Scientist: An aspartate in a surface loop of SRP19, from a Lokiarchaeota archaeon, sits amid the site this nanobody is modelled against.

The target sequence is MRKKPGIRIIWPQYFDSERSWKMGRRLPEDIAIPLPTADELMQAAISLGYDAYVNPMVKYPKTWWDPPGCLLIDTMGQKKRKVMEKLVEKVVVIRKQKAKEQAAAKKKKKRKKRK

The starting nanobody is QVQLQESGGGLVQAGGSLRLSCAASGRTISDLNTGWFRQAPGKEREFVAAIYAPNGPTKYVDSVKGRFTISRDNSKNTVYLEMNSLKPEDTAVYYCGALGPGDIRISSVRNVQYWGQGTQVTVSS

Predicted starting complex, target first:
């Protein structure tokens, strides 16, 4: 597949704190995150101002049994490692936000159910 | 082979609201990165907002964040721009734009493959 300038493929496996470097992790374990998904990376990329696209059908070759999907991202000339560091930071923020929203929704359903 | 038709422009006082529509035909719009752009008199066309295929994360230029909302109704194959708290500097012709299949760079005007005809938005002080 011919790559366009400035567009990089970023696999969720690169970010996964629960896998070894040998199995595809590319970030240090202390900044990596458990069980990242392509959709989370997409949300992070768009929130940071990047253009991106999730290819949902491709499999990471080393771990073909994992759920498929990768992120194609326009790095805008930034180094891939730097983009990845920004992405992981944003995913952490997004996860915290979603946990907060889920807790609020659960409380609302509990009150509705009582009535 | 995507045709885009904007509607909903008009004259509105500062602080007012408008909702723009971009009806697509020839292809399912949710398969494409799409967006809204605008061109003020004497200026180049600029990015305003995008909605990304297929699940719809959205992106905005800083000057419209918190005031404009892009959305998509897949059943109507239509993209919307809800514009609130309008300012005179929002006055422009607004264009709906879509990329070709597999293209990523919706934030850059030069990469847009399909354009609508535009709809005028005028915000009076």
């Amino acid at each position: 597949m011919r790559k366009k300038p400035g567009i990089r493929i970023i696999w969720p496996q690169y970010f996964d704190s629960e896998r070894s470097w040998k199995m595809g992790r590319r970030l240090p374990e202390d900044i990596a995150i458990p069980l990242p998904t392509a959709d989370e990376l997409m949300q992070a990329a768009i929130s940071l101002g990047y253009d991106a696209y999730v290819n949902p059908m491709v499999k990471y070759p080393k771990t073909w049994w994992d759920p498929p999907g990768c992120l194609l991202i326009d790095t805008m000339g930034q180094k891939k490692r730097k983009v990845m560091e920004k992405l992981v930071e944003k995913v952490v923020v997004i996860r915290k936000q979603k946990a907060k929203e889920q807790a609020a929704a659960k409380k609302k359903k509990k009150r509705k159910k009582r009535k | 082979q995507v045709q885009l038709q904007e509607s909903g422009g008009g004259l509105v006082q500062a602080g007012g609201s408008l909702r723009l529509s971009c009806a697509a035909s020839g292809r399912t719009i949710s398969d494409l990165n799409t967006g809204w752009f605008r061109q003020a008199p004497g200026k180049e066309r600029e990015f305003v907002a995008a909605i990304y295929a297929p699940n719809g994360p959205t992106k905005y230029v800083d000057s419209v964040k918190g005031r404009f909302t892009i959305s998509r109704d897949n059943s109507k194959n239509t993209v919307y721009l809800e514009m609130n708290s309008l300012k005179p500097e929002d006055t422009a012709v607004y264009y709906c734009g879509a990329l070709g299949p597999g293209d990523i760079r919706i934030s850059s005007v030069r990469n847009v493959q399909y354009w609508g005809q535009g709809t005028q938005v005028t915000v009076s002080s």

Numbering is sequential along each chain, not an antibody scheme. How do the two meet?

Colleague: All structures and binding effects here are model predictions, not experimental findings. That aspartate, target D51, meets binder Y52 and K59 from CDR2, and I106 and S107 from CDR3. CDR2 also covers the target's helical M42 and I46, while CDR3 reaches its K4, I7 and D74. Each trial edits the parent, meaning the best design so far.

Scientist: Take A53->V/S107->I. Better binder, worse, or equivalent?

Colleague: Predicted to be far worse, with no reliable pose. Binder A53 only grazes target M42, but S107 hydrogen-bonds to target D51 through both backbone and side chain. Isoleucine has no hydroxyl to offer, a plausible cost, though the two edits can't be separated.

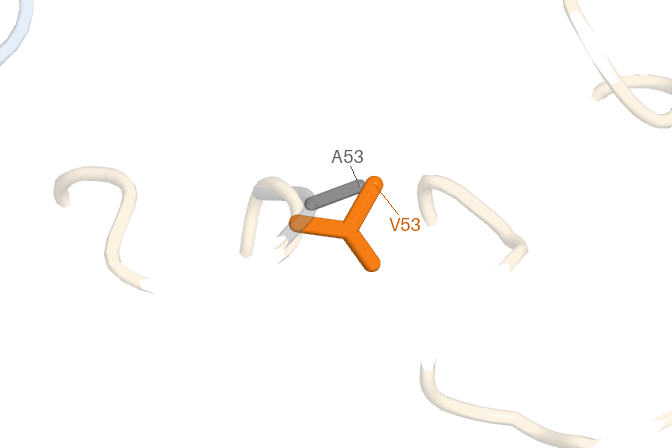
A53->V laid onto the parent's pose, with the old side chain gray, the new one orange, and no target residue (blue in these close-ups) near enough to draw. Each close-up shows one of several predicted models, with close polar atoms joined by dashes; the discussion ignores those that don't recur across predictions.

Scientist: What would you expect N55->Q to do to binding?

Colleague: Probably weaken it. Binder N55, in CDR2, brushes target D39, and the longer glutamine finds no lasting partner. So faint a contact hardly explains the loss.

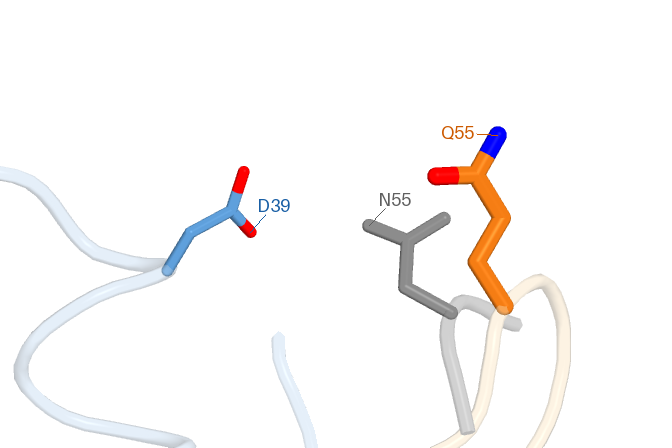
N55->Q beside target D39.

Scientist: Describe the effect of Y52->V/D103->W.

Colleague: Decline, a steep one, and the model can't place the nanobody confidently. Binder Y52 lies against target M42, I46 and D51 and hydrogen-bonds to D51, while binder D103 forms a salt bridge with target K4. Valine lacks the ring and hydroxyl, and tryptophan lacks the charge, so either could be responsible.

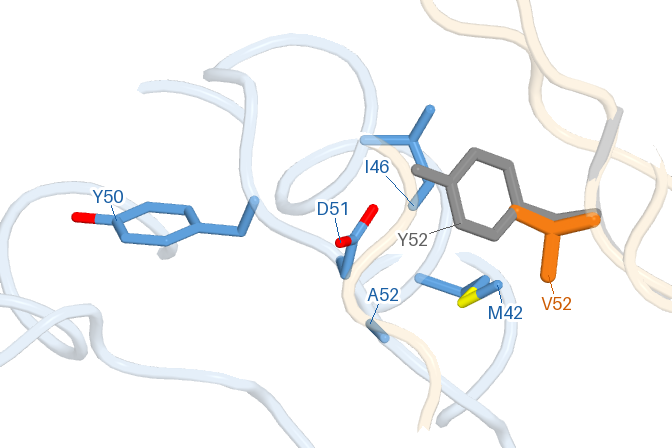
Y52->V on the parent's pose, with target M42, I46 and D51.

Scientist: How does K59->W rank against the parent?

Colleague: Far below it in the predictions, without a dependable pose. Binder K59 rests on target G49, hydrogen-bonds to its backbone and pairs with D51's charge. A bulky, neutral indole presumably can't replace that flexible, positive arm.

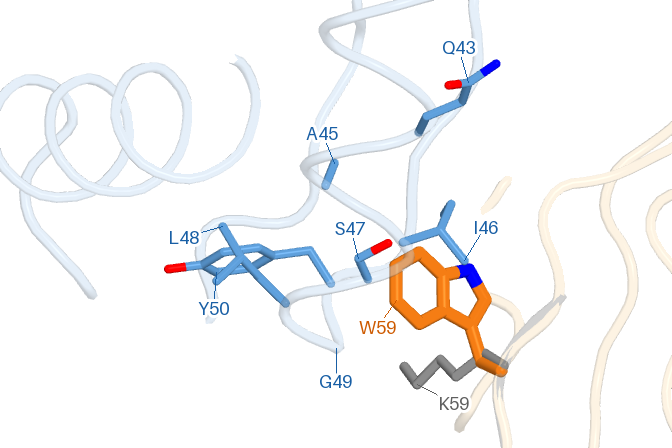
K59->W on the parent's pose, near target I46, G49 and Y50.

Scientist: Is D31->T/D103->E better, worse, or equivalent?

Colleague: Better, by prediction, so this becomes the parent. In CDR1, binder D31 has no stable contact, whereas T31 just reaches target Y53. Binder E103 keeps the salt bridge to target K4 with a longer side chain. The contacts change little and don't show which edit helps.

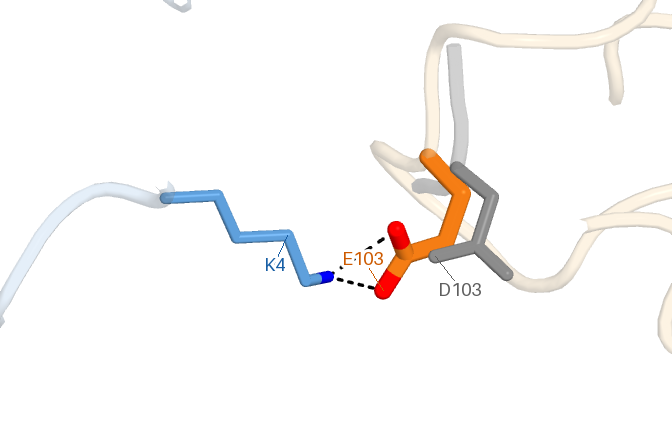
D103->E with target K4.

Scientist: What should P54->G do to binding?

Colleague: Probably weaken it greatly. Binder P54 only skims target V54. Glycine loses that touch, while binder I104 gains contact with target I73. Swapping rigid proline for glycine may loosen CDR2 in this parent, but the contacts don't account for so large a drop.

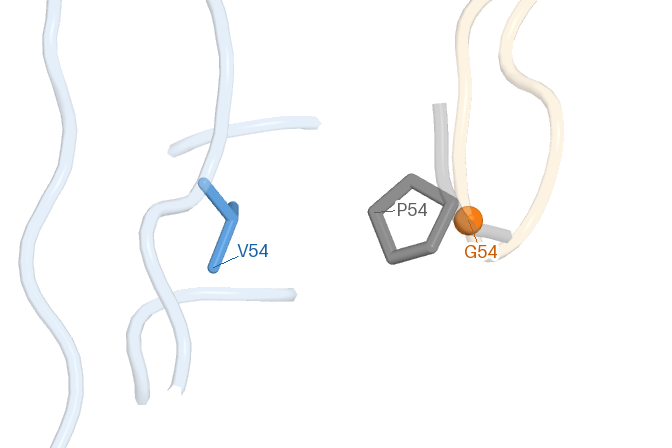
P54->G near target V54.

Scientist: A verdict on N33->Y/Y52->W/N55->Y/G102->D?

Colleague: Decline. The predicted loss is large, and no convincing pose emerges. In the parent, binder N33 hydrogen-bonds to the backbone of target A52, Y52 bonds to target D51, and N55 and G102 lightly touch target D39 and Y53. All four side chains grow, so crowding is plausible, but no single edit can be blamed.

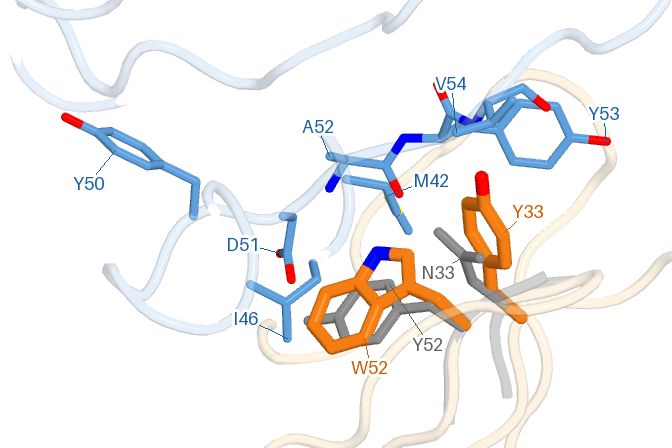
Y52->W and N33->Y on the parent's pose, with target M42, I46, D51 and A52.

Scientist: Where does R105->K rank?

Colleague: Far below the parent, with the computed pose uncertain. Binder R105, in CDR3, lies along target I7, hydrogen-bonds to the backbone of P5 and forms a salt bridge with D74. Lysine keeps the charge, so arginine's broad, flat guanidinium is probably what lets one residue serve several partners.

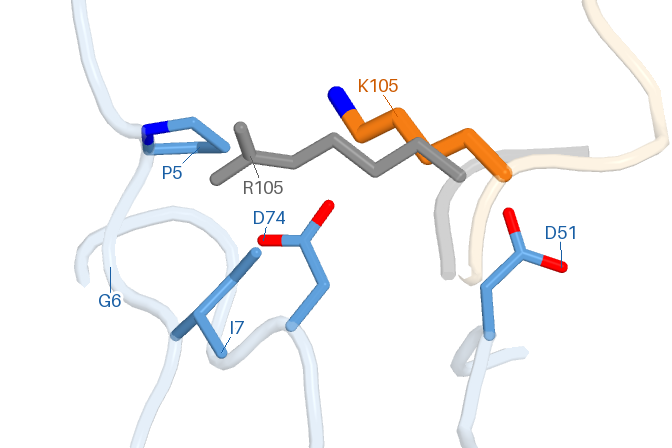
R105->K with target P5, I7 and D74.

Scientist: Evaluate Y52->R/A53->T/P54->R/K59->Y: better, worse, or equivalent?

Colleague: Far worse in the model, which settles on no trustworthy pose. In this parent, binder A53 leans on target Y53, and P54 grazes target V54. The edits also replace binder Y52 and K59, both partners of target D51. Losing those two is a likely cause, though the trial doesn't isolate it.

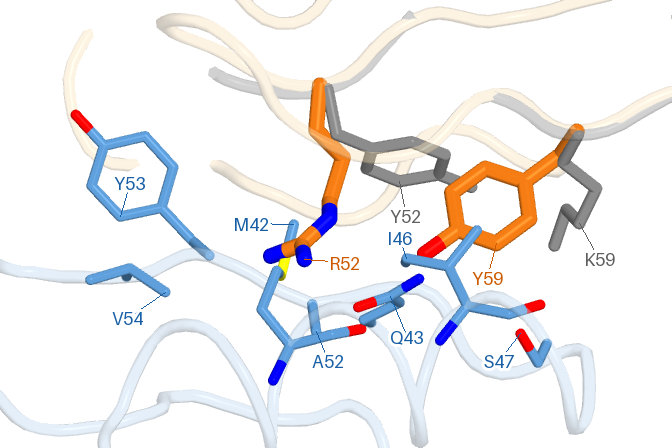
Y52->R and K59->Y on the parent's pose, near target M42, I46 and A52.

Scientist: What do you expect from P57->G/I104->L/R105->G/R110->E?

Colleague: Probably much weaker binding, and the placement becomes unreliable. Binder P57 covers target M42 and I46, and I104 nestles among target I7, D51, A52, Y53 and L72. Binder R110 has no regular partner. Glycines strip away both the proline's packing and R105's bonds, so this says little about leucine at 104.

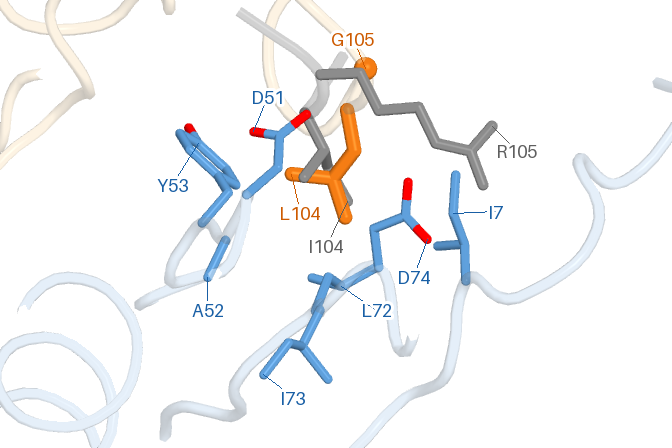
I104->L and R105->G with target I7, Y53, L72 and D74.

Scientist: Sum up S107->R.

Colleague: Decline, predicted to be severe, with no credible pose. Arginine might seem a natural partner for target D51, but binder S107 already bonds to it at close range. As with isoleucine earlier, a larger side chain may simply not fit where the small hydroxyl does.

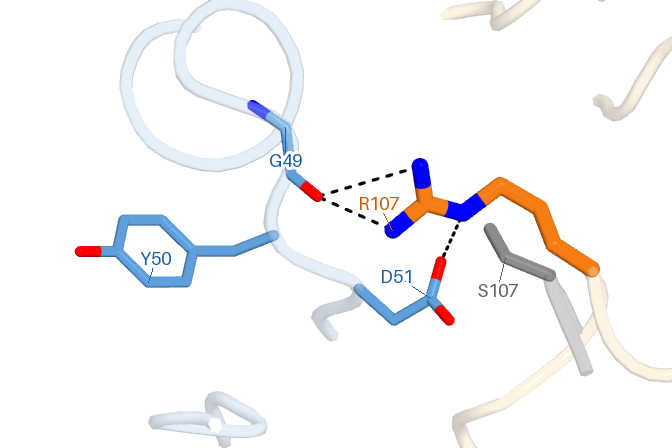
S107->R with target G49, Y50 and D51.

Scientist: How would you rank T31->I/P54->A/T58->F/I106->L?

Colleague: Far below the parent, and the predicted pose is doubtful. Binder T31, P54 and T58 make only glancing contact with target Y53, V54 and I46, respectively. Binder I106 bonds to target D51 through its backbone, which leucine could do too. These contacts leave the loss unexplained.

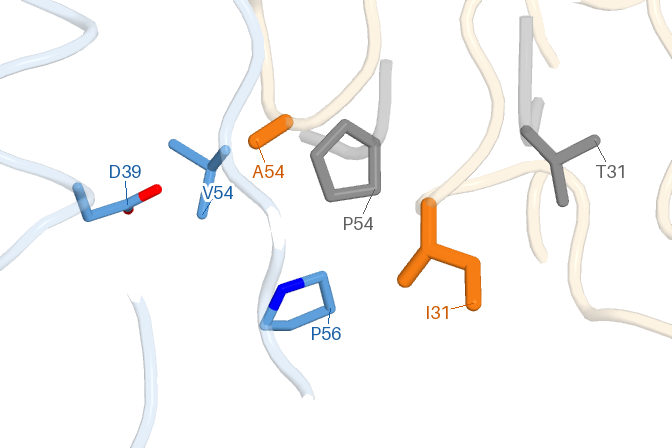
T31->I and P54->A near target D39, V54 and P56.

Scientist: And K59->H: better, worse, or equivalent?

Colleague: Far worse, according to the model, which finds no firm pose. Histidine is shorter than lysine and mostly neutral, so it probably can't bridge target D51 and the backbone of G49. That fits tryptophan and tyrosine too: none of these rings supplies a charge on a long tether.

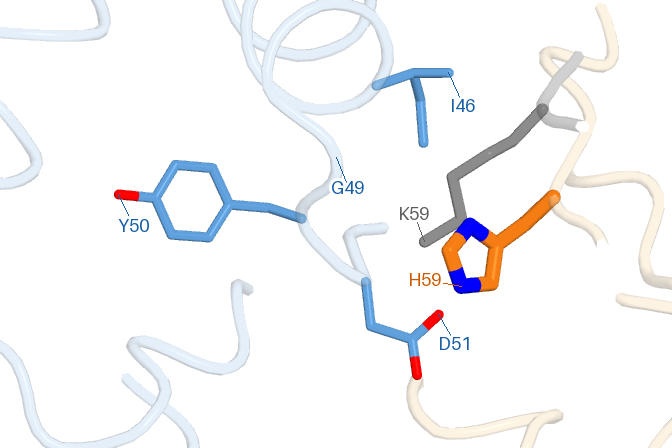
K59->H with target G49, Y50 and D51.

Scientist: What would I104->V do to binding?

Colleague: Probably strengthen it, and this variant is the new parent. One carbon smaller, binder V104 still packs against target I7, D51 and A52, but lets go of Y53 and L72. Fewer contacts don't readily explain a gain, though a compact, branched side chain may seat more easily against these strands.

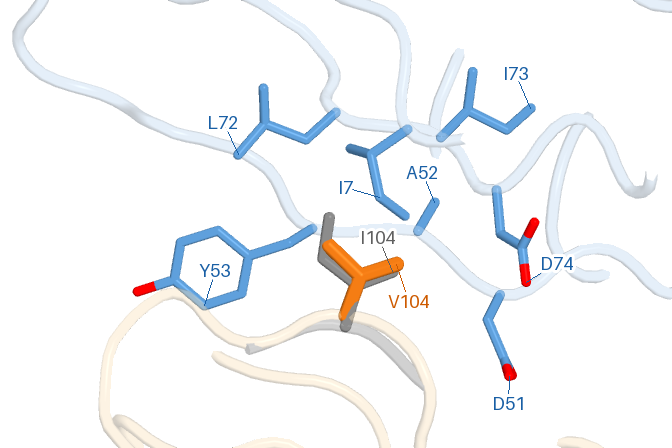
I104->V with target I7, D51, A52, Y53 and L72.

Scientist: A word for P54->G/N55->S/G100->E/E103->D?

Colleague: Improvement, as predicted against the parent, so all four carry forward. Binder positions 54, 55 and 100 have no persistent target contact before or after, and D103 keeps the salt bridge to target K4. Elsewhere, binder A53 gains packing against target Y53, and the backbone of G102 gains a hydrogen bond to it. The loops may settle differently, but no edit earns the credit alone. P54->G by itself is strongly unfavorable in an earlier parent, so its effect seems to depend on its surroundings.

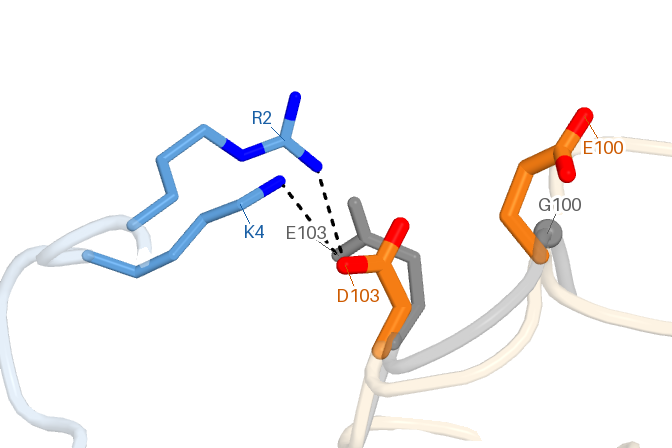
E103->D and G100->E with target R2 and K4.

Scientist: How does R105->K rank against this parent?

Colleague: Far below it, and again the model offers no secure pose. Binder R105 still links target P5, I7 and D74. The same result in two backgrounds suggests that positive charge alone is insufficient here.

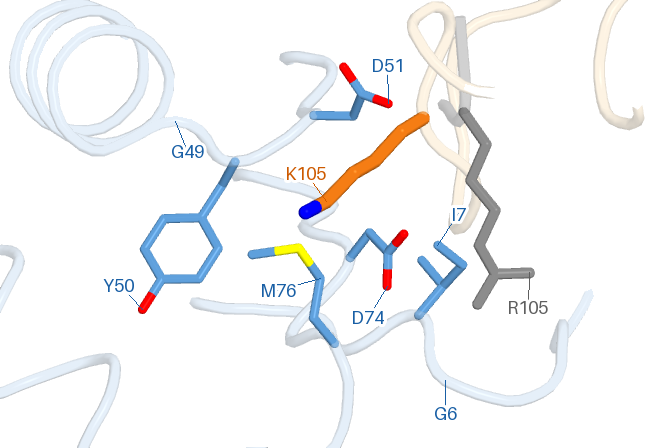
R105->K on the parent's pose, with target G6, I7 and D74.

Scientist: Which design comes out best overall?

Colleague: The one carrying D31->T/P54->G/N55->S/G100->E/I104->V, with position 103 back at aspartate. It is predicted to bind far better than the start, with a confident interface. In it, binder T31 makes a backbone hydrogen bond to target Y53, and V104 touches target L72 again.

Its sequence is QVQLQESGGGLVQAGGSLRLSCAASGRTISTLNTGWFRQAPGKEREFVAAIYAGSGPTKYVDSVKGRFTISRDNSKNTVYLEMNSLKPEDTAVYYCGALEPGDVRISSVRNVQYWGQGTQVTVSS

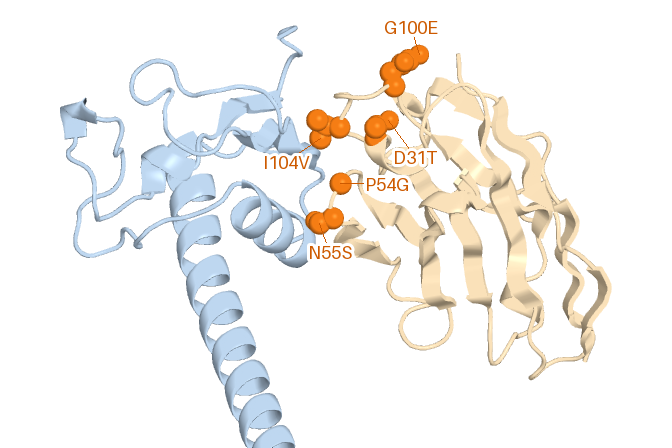
The final complex, with the target pale blue, the binder pale orange, and side chains that differ from the start as orange spheres.

Scientist: So what does this target want from a binder?

Colleague: The predictions favor surrounding target D51 with hydrogen-bond donors: a long, positive lysine at binder 59, a small serine at 107, tyrosine at 52 and the backbone at 106. They favor arginine at 105 for target P5, I7 and D74, and a compact hydrophobe at 104, valine over isoleucine.

The best design also keeps binder Y52 and P57 over target M42 and I46, N33 against the backbone of target A52, and an acid at 103 for target K4, though those positions are never edited alone. Small residues at binder 31, 53 and 102 line target Y53.

The predictions argue against rings at binder 59, bulk at 107 and even lysine at 105. There is more latitude at 31, 54, 55 and 100, but the gains there come only in combinations, and even a barely contacting residue can be costly to change.